# Side-chain changes in a minibinder against an Acidovorax TcdB domain protein

The site on this target, an insecticide toxin TcdB middle/N-terminal domain-containing protein from Acidovorax, posed a mixed chemical problem. Its strands displayed aliphatic and aromatic side chains among charged residues and exposed backbone groups. A binder had to cover the nonpolar surface while supplying partners for the polar groups it took out of water.

The target sequence, which may be one domain of the protein: MAAAEGDLNGDGVPDRAMLLMGRKGEAPQEERLFVLTGRADGSYQVLSTSGEFCHPSKFYNLEIKNNSLFVQAVYYADAARFSGFTLQFRYNAKIKDLEHIGEQQDDEDYSSNASYRVSLNYLTNAAIHSRRVGKKYKEVRGRITDAPGVLPLNGFVCEGYGMTSSTVYLDESFKVHKKGGTPP

The starting binder, 66 residues long: DELVKSLGIDEADVRKIQRFTDDDGNTVNFVIYVEDGELYAAKVVTTPSGKRTAETYEASEAWLRN

Structure prediction before any mutation:
């Protein structure tokens, strides 16, 4: 079980996040993000519960930093390769919930000294695609054309590889692809 | 007590009960218990009208710490 503590809503009182893992042998074996806000008296109140979460093949890591909850999911990691993603949620007082405000996918091939990163900011609609091969680094900036709007954590579903909305992404030639395309 | 009984869990196997509330007035209880040498958490949501639902999750020794 992954967990984190820190101040999410800026009130100076520690809050908590936990990733709940469904019991083995029960179907469906669900994963859910569960978030509590702390009170001055040391008690907690439920802030949010996600829907079905990503099901990484390795593990989750949670961190609360700078009033944001970061959820890192690792699909695989070995001596040759890494693939994973990070979701960022930040407290939005207007909805009284965490809002999904960004995500980042990372892929690395250690044998070829290559890495690929997609970084999406849903507040600015900025997309940054970067690639490093050896010492050569390139990045391309674009716009998210089908931004999801406000996505609260309550009921939030994480479908496969961490992508939860339309994305703009690039192939090896750094050409922009529309929603539903597959990166090369 | 009646919460633990309704889950069919032996009181001797219970290690911790945590209670929370949400903005809709629901009570959320986590009953941490041992079954076959493993730790589990029964999450029980009780609505203001008294309706209950329960889900079981894996737990760990870290969950028992304050």
């Amino acid at each position: 079980m992954a967990a984190a503590e820190g101040d999410l809503n800026g009130d100076g009182v520690p809050d908590r996040a936990m990733l709940l893992m469904g019991r083995k042998g029960e179907a469906p074996q669900e994963e859910r993000l569960f978030v509590l806000t702390g009170r001055a008296d040391g008690s907690y109140q439920v802030l949010s519960t996600s829907g079905e979460f990503c099901h990484p093949s390795k593990f989750y890591n949670l961190e609360i930093k700078n009033n944001s909850l970061f959820v890192q999911a690792v699909y695989y990691a070995d001596a040759a390769r890494f693939s994973g993603f990070t979701l960022q949620f930040r407290y939005n007082a207007k909805i009284k919930d965490l809002e999904h405000i960004g995500e980042q996918q990372d892929d690395e091939d250690y044998s070829s000294n290559a890495s690929y990163r997609v970084s999406l900011n849903y507040l600015t609609n900025a997309a940054i695609h970067s690639r490093r091969v050896g010492k050569k680094y390139k990045e391309v900036r674009g716009r998210i054309t089908d931004a999801p709007g406000v996505l609260p954590l309550n009921g939030f579903v994480c479908e496969g590889y961490g992508m939860t909305s339309s994305t703009v992404y690039l192939d090896e030639s750094f050409k922009v692809h529309k929603k539903g395309g597959t990166p090369p | 007590d009646e919460l633990v009984k309704s889950l069919g869990i032996d009181e001797a196997d219970v290690r911790k009960i945590q209670r929370f509330t949400d903005d809709d007035g629901n009570t959320v209880n986590f009953v941490i218990y041992v079954e076959d040498g493993e730790l589990y958490a029964a999450k029980v949501v009780t609505t203001p009208s008294g309706k209950r639902t329960a889900e079981t999750y894996e737990a760990s020794e870290a969950w028992l710490r304050n």

All structures and outcomes described here were computed, and binding was never measured. Each round made one change to the template, meaning the best design up to that point.

## Round 1: W63D

Replacing the binder's loop residue W63 with aspartate was predicted to be neutral. The tryptophan had rested against target M1 and L20, whereas aspartate reached only M1. Binder V28 gained contact with target F34, which may have offset the loss. The starting design remained the template.

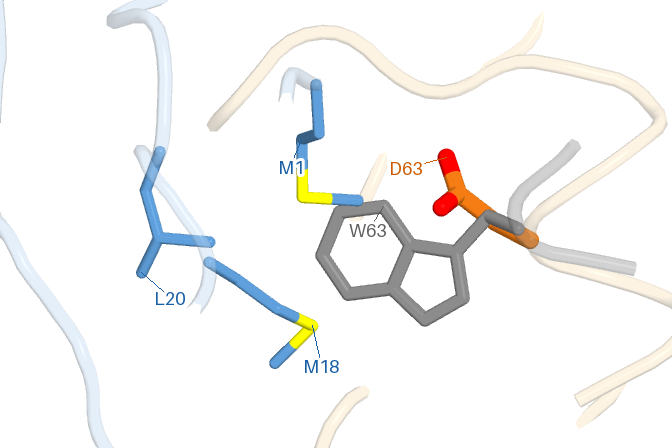
W63D beside target M1, M18 and L20, with the old side chain in gray, the new one in orange and target residues in blue. The close-ups each come from a single predicted structure, whose polar contacts are dashed; the text goes by what most predictions agree on, which may be fewer bonds.

## Round 2: E58R

Computed binding fell sharply with E58R, in the binder's fourth strand, and the change was dropped. E58 had formed a backbone hydrogen bond with target M21, but the variant could not be placed reliably on the target. Arginine has the same backbone groups, so its positive charge or greater length was the likelier cause.

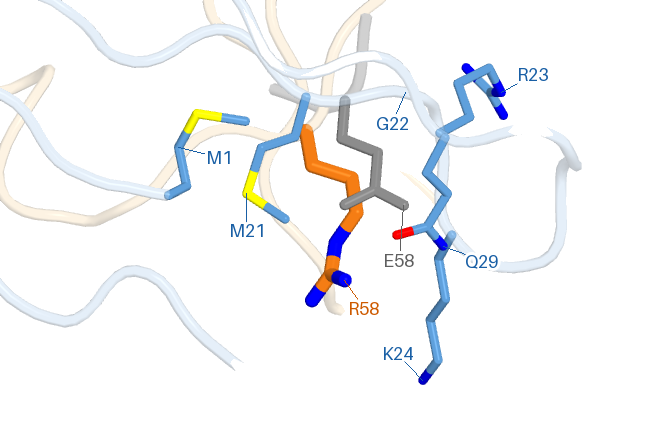
E58R with target M1, M21, R23 and K24.

## Round 3: D22P

D22P, in the binder's first strand, was predicted to be strongly deleterious and was not kept. Aspartate had lain against target V46, and with proline no dependable binding mode emerged. Proline lacks an amide hydrogen and restricts the backbone, so it may have disturbed the adjacent pairing of binder T21 with target V46.

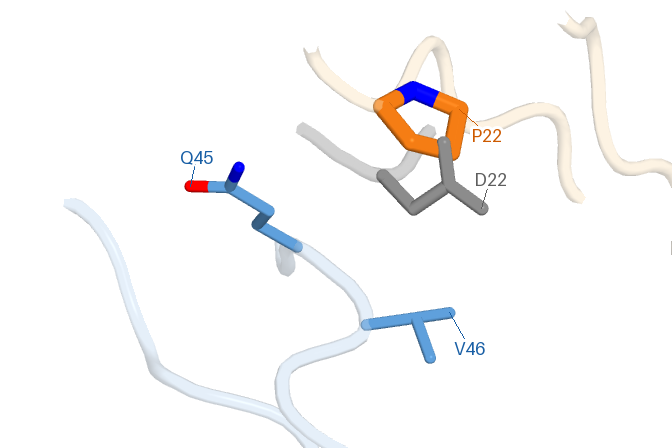
D22P with target Q45 and V46.

## Round 4: A54R

The modelled interface improved with A54R, in the fourth strand, and this variant became the template. Neither alanine nor arginine touched the target consistently. Elsewhere, binder W63 gained packing against target M18, while binder Y33 lost its hydrogen bond to target R23. The effect may have been indirect, as these contacts did not clearly explain it.

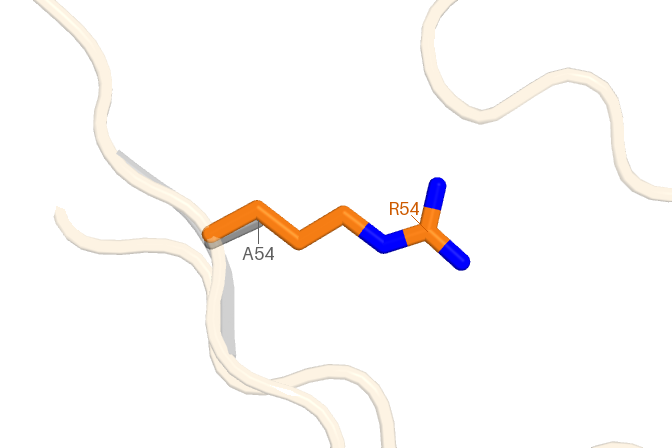
A54R, with no target residue near enough to be drawn.

## Round 5: Y57A

Y57A was predicted to destabilize the complex severely, so the template kept its tyrosine. From the fourth strand, the ring had covered target L20, M21 and G22, where a strand runs into a loop. The alanine variant had no convincing placement, probably because a methyl group could not span that surface.

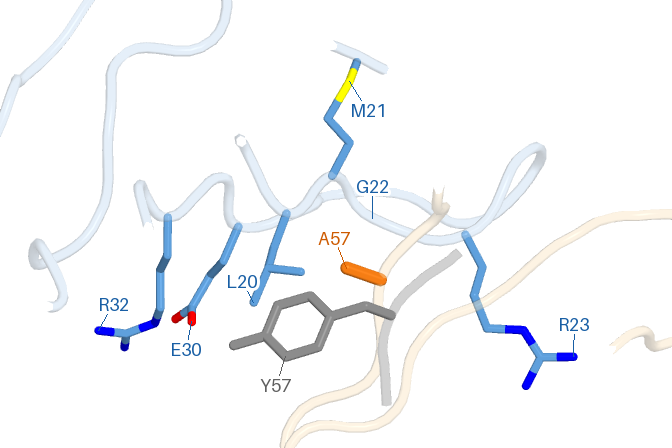
Y57A with target L20, M21, G22 and R23.

## Round 6: N66D

At the binder's C-terminus, N66D left computed binding about the same and was not adopted. A hydrogen bond involving the backbone had linked N66 to target R16, and aspartate formed a salt bridge with that arginine instead. Trading one polar interaction for another at a chain end apparently offered little.

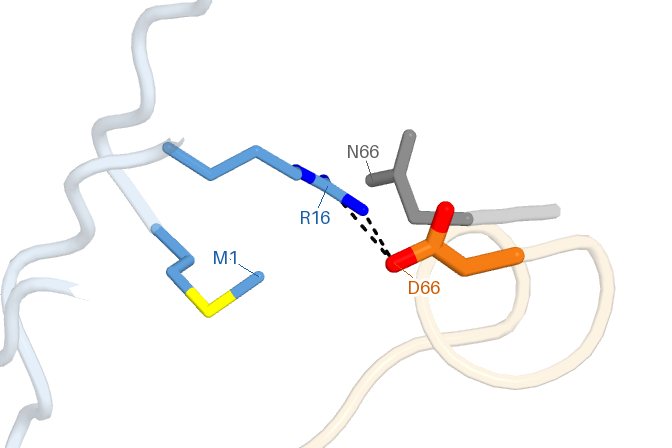
N66D with target M1 and R16.

## Round 7: W63H

The modelled interface deteriorated greatly with W63H, and the template was retained. Binder W63 now lay across target M1, M18 and L20, whereas the histidine variant found no well-defined position on the target. The smaller, more polar ring was presumably a poor match for these nonpolar side chains.

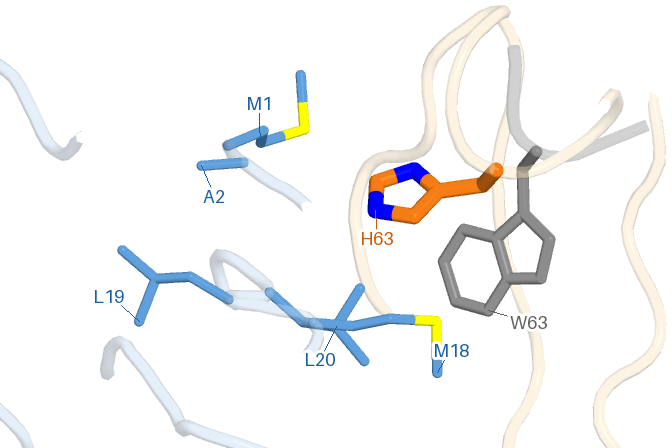
W63H with target M1, M18 and L20.

## Round 8: K43L

K43L, in the third strand, was predicted to be highly deleterious and was set aside. In this template the lysine only grazed target F34 and T49, yet with leucine the complex could no longer be modelled with confidence. Such light contacts did not account for so large an effect.

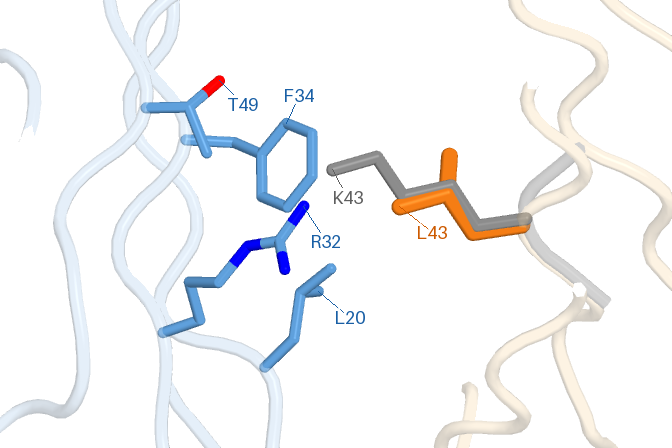
K43L with target L20, R32, F34 and T49.

## Round 9: W63D

Repeated on the template carrying A54R, W63D lowered computed binding and was not carried forward. Aspartate kept contact with target M1 but lost M18 and L20, while binder K43 gained packing against target F34. Tryptophan had not contacted M18 in round 1, so there may have been more to lose this time. The contacts left unexplained why histidine had fared worse than aspartate.

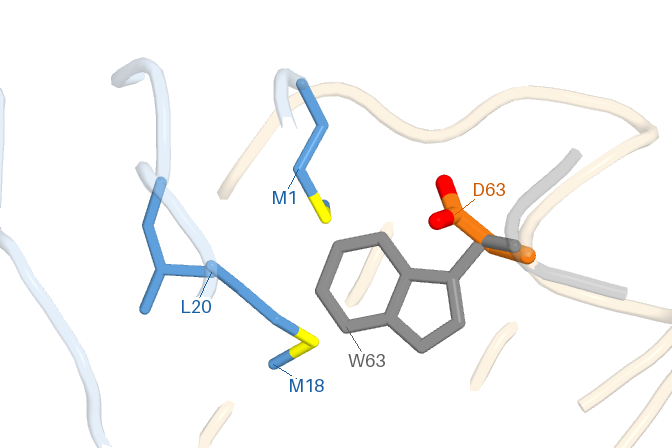
W63D with target M1, M18 and L20.

## Round 10: Q18I

Q18I, in the first strand, was predicted to be beneficial and joined A54R in the template. Glutamine had made no lasting target contact, whereas isoleucine settled against target R16 and Y44. Its branched, nonpolar side chain favors strands and plausibly suited both the tyrosine ring and the arginine's aliphatic stem.

The binder also shifted on the target. Its R19 paired backbones with target Y44, its F20 reached target F34, and its K16 came close to the similarly charged target R16. Binder D22 and V28 lost contact with target V46, and binder D23 lost its hydrogen bond to target Q45.

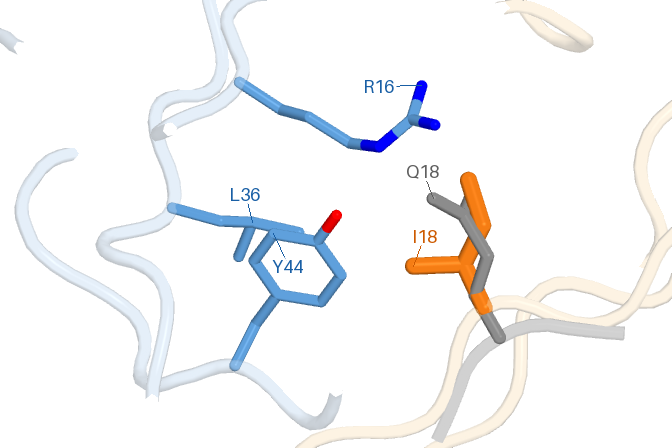
Q18I with target R16, L36 and Y44, the old binder superimposed on the new pose.

## Round 11: Y57L

Computed binding dropped steeply with Y57L, leaving the template unchanged. Tyrosine had spanned target L20, M21, G22 and A27, but leucine reached only L20. Binder T56 also lost its backbone hydrogen bond to target E26, although binder W63 gained contact with target M1. Together with Y57A, this suggested that the position needed a broad ring, and that hydrophobicity alone was insufficient.

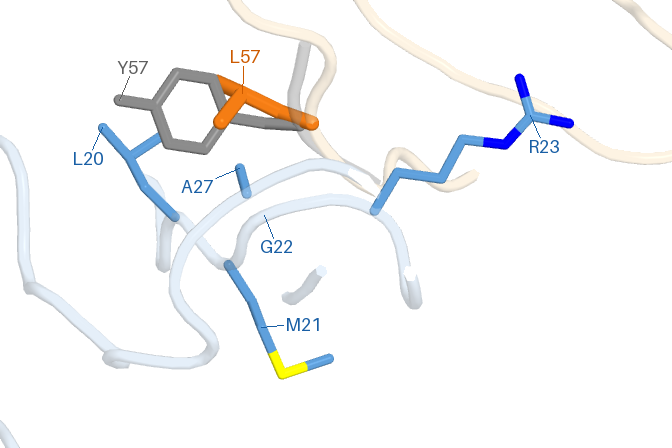
Y57L with target L20, M21, G22 and A27.

## Round 12: F20A

F20A, in the first strand, was predicted to stabilize the complex greatly, and the template became Q18I+F20A+A54R. Phenylalanine had contacted target F34, L36, Y44 and V46, while alanine touched only Y44. However, binder D22 returned to target V46, binder D23 recovered its hydrogen bond to target Q45, and binder V28 packed against target F34.

The first two of those contacts had disappeared with the shift in round 10. One reading is that the bulky ring had propped the shifted binder away from the target, and that alanine let its neighbors close in.

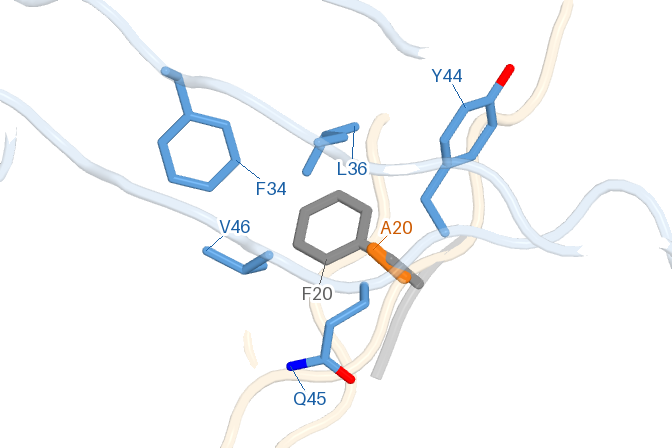
F20A with target F34, L36, Y44, Q45 and V46.

## Round 13: I18V

With I18V the modelled interface deteriorated, and isoleucine stayed. Valine retained contact with target Y44 but no longer reached R16. The hydrogen bonds from binder E58 and S60 to the backbone of target M1 were lost, and target F34 contacted binder Y57 in place of V28. Both residues favor strands, so isoleucine's extra reach was probably what mattered.

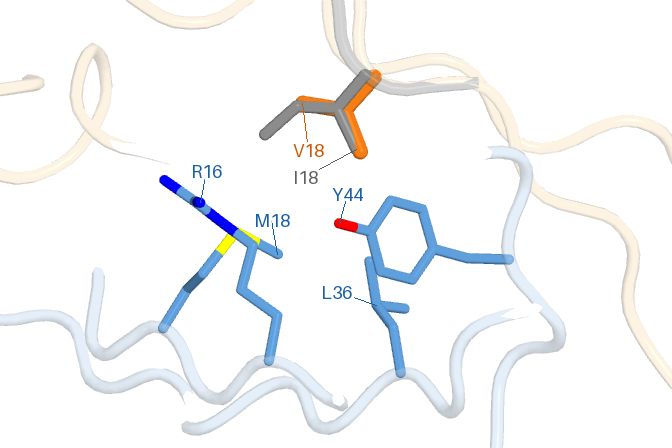
I18V with target R16, M18, L36 and Y44.

## Round 14: A62I

A62I, in the binder's C-terminal loop, was predicted to be deleterious and was not retained. Alanine had sat against target A3, and isoleucine touched both A2 and A3. Farther away, binder E55 moved from target A27 to P28, and binder Y57 gained target P28 and F34. Binder T56 lost its backbone bond to target E26, and binder V28 lost target F34. The added bulk seemed to unsettle distant parts of the interface.

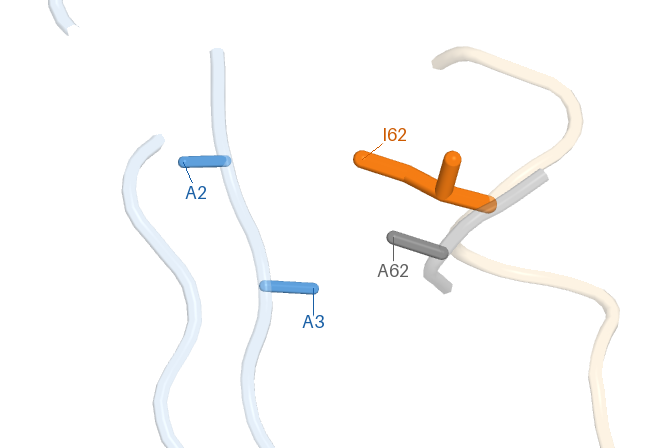
A62I with target A2 and A3.

## Round 15: E58S

The prediction for E58S was neutral, so the template stood. Serine preserved the backbone hydrogen bond to target M21 but lost the one to M1. Binder T56 lost its backbone bonds to target R23 and E26, binder E55 left target A27, and binder S60 gained packing against target M1. It was unclear why these losses cost so little. Negative charge appeared dispensable here, suggesting that round 2 reflected a problem with arginine itself.

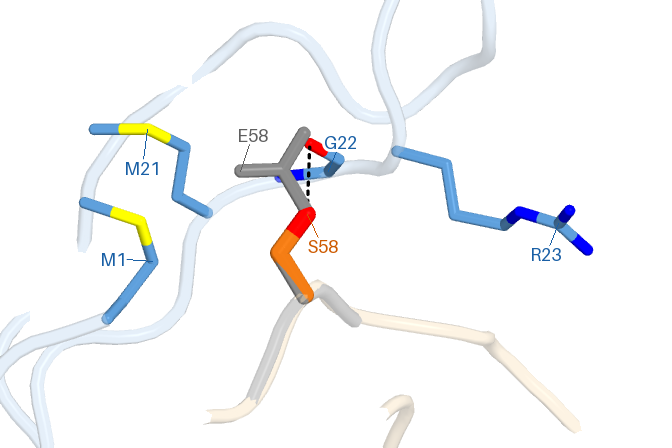
E58S with target M1, M21, G22 and R23.

## Round 16: A62V

A62V sent computed binding far down and was discarded. Where alanine had fitted against target A3, valine only brushed A3 and R16. As with isoleucine, binder V28 left target F34, binder E55 left target A27, and binder T56 lost its backbone bond to target E26. Binder F30 and Y57 gained target L36 and F34, respectively. Both changes at this position suggested that a β-branched side chain fitted poorly, although size alone could not explain why valine fared worse.

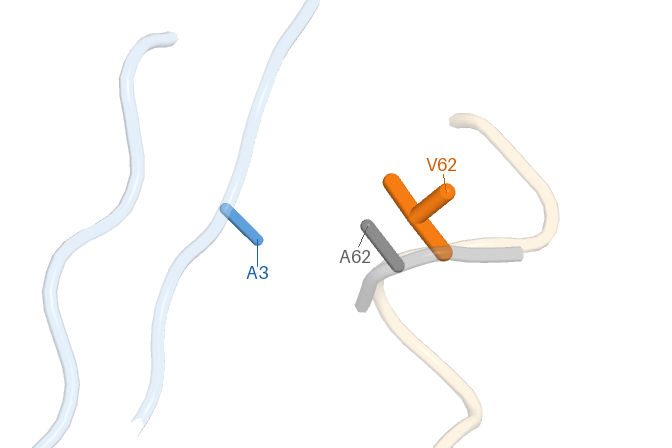
A62V with target A3.

## Q18I+F20A+A54R and what the target favors

The best design overall was Q18I+F20A+A54R, with a confidently modelled interface and far better computed binding than the start.

Its sequence: DELVKSLGIDEADVRKIIRATDDDGNTVNFVIYVEDGELYAAKVVTTPSGKRTRETYEASEAWLRN

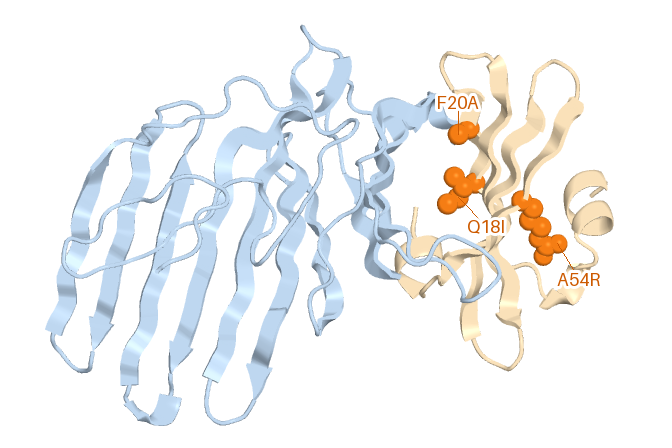
The whole complex, with the target in pale blue, the binder in pale orange and the side chains of Q18I+F20A+A54R as orange spheres.

The predictions favored a binder that paired backbones with two stretches of the target: binder R19 and T21 with target Y44 and V46, and binder T56 and E58 with the target loop at M21, R23 and E26. Binder V28 and F30 covered the nonpolar surface around target F34, although neither was varied.

The preferred side-chain size depended on the position. Tyrosine at binder position 57 suited target L20 through G22, and tryptophan at 63 suited target M18 and L20, at least once A54R was present. Isoleucine at binder position 18 had the reach for both target R16 and Y44. Alanine was favored at binder positions 20 and 62, even though a larger residue could touch more of the target. Binder R54 and K43 were also preferred, for reasons the contacts did not reveal, while serine at 58 and aspartate at 66 were tolerated.

On the binder, the predictions argued against proline at 22, leucine at 43, arginine at 58, smaller replacements for I18, Y57 or W63, β-branched residues at 62, and phenylalanine at 20 alongside I18.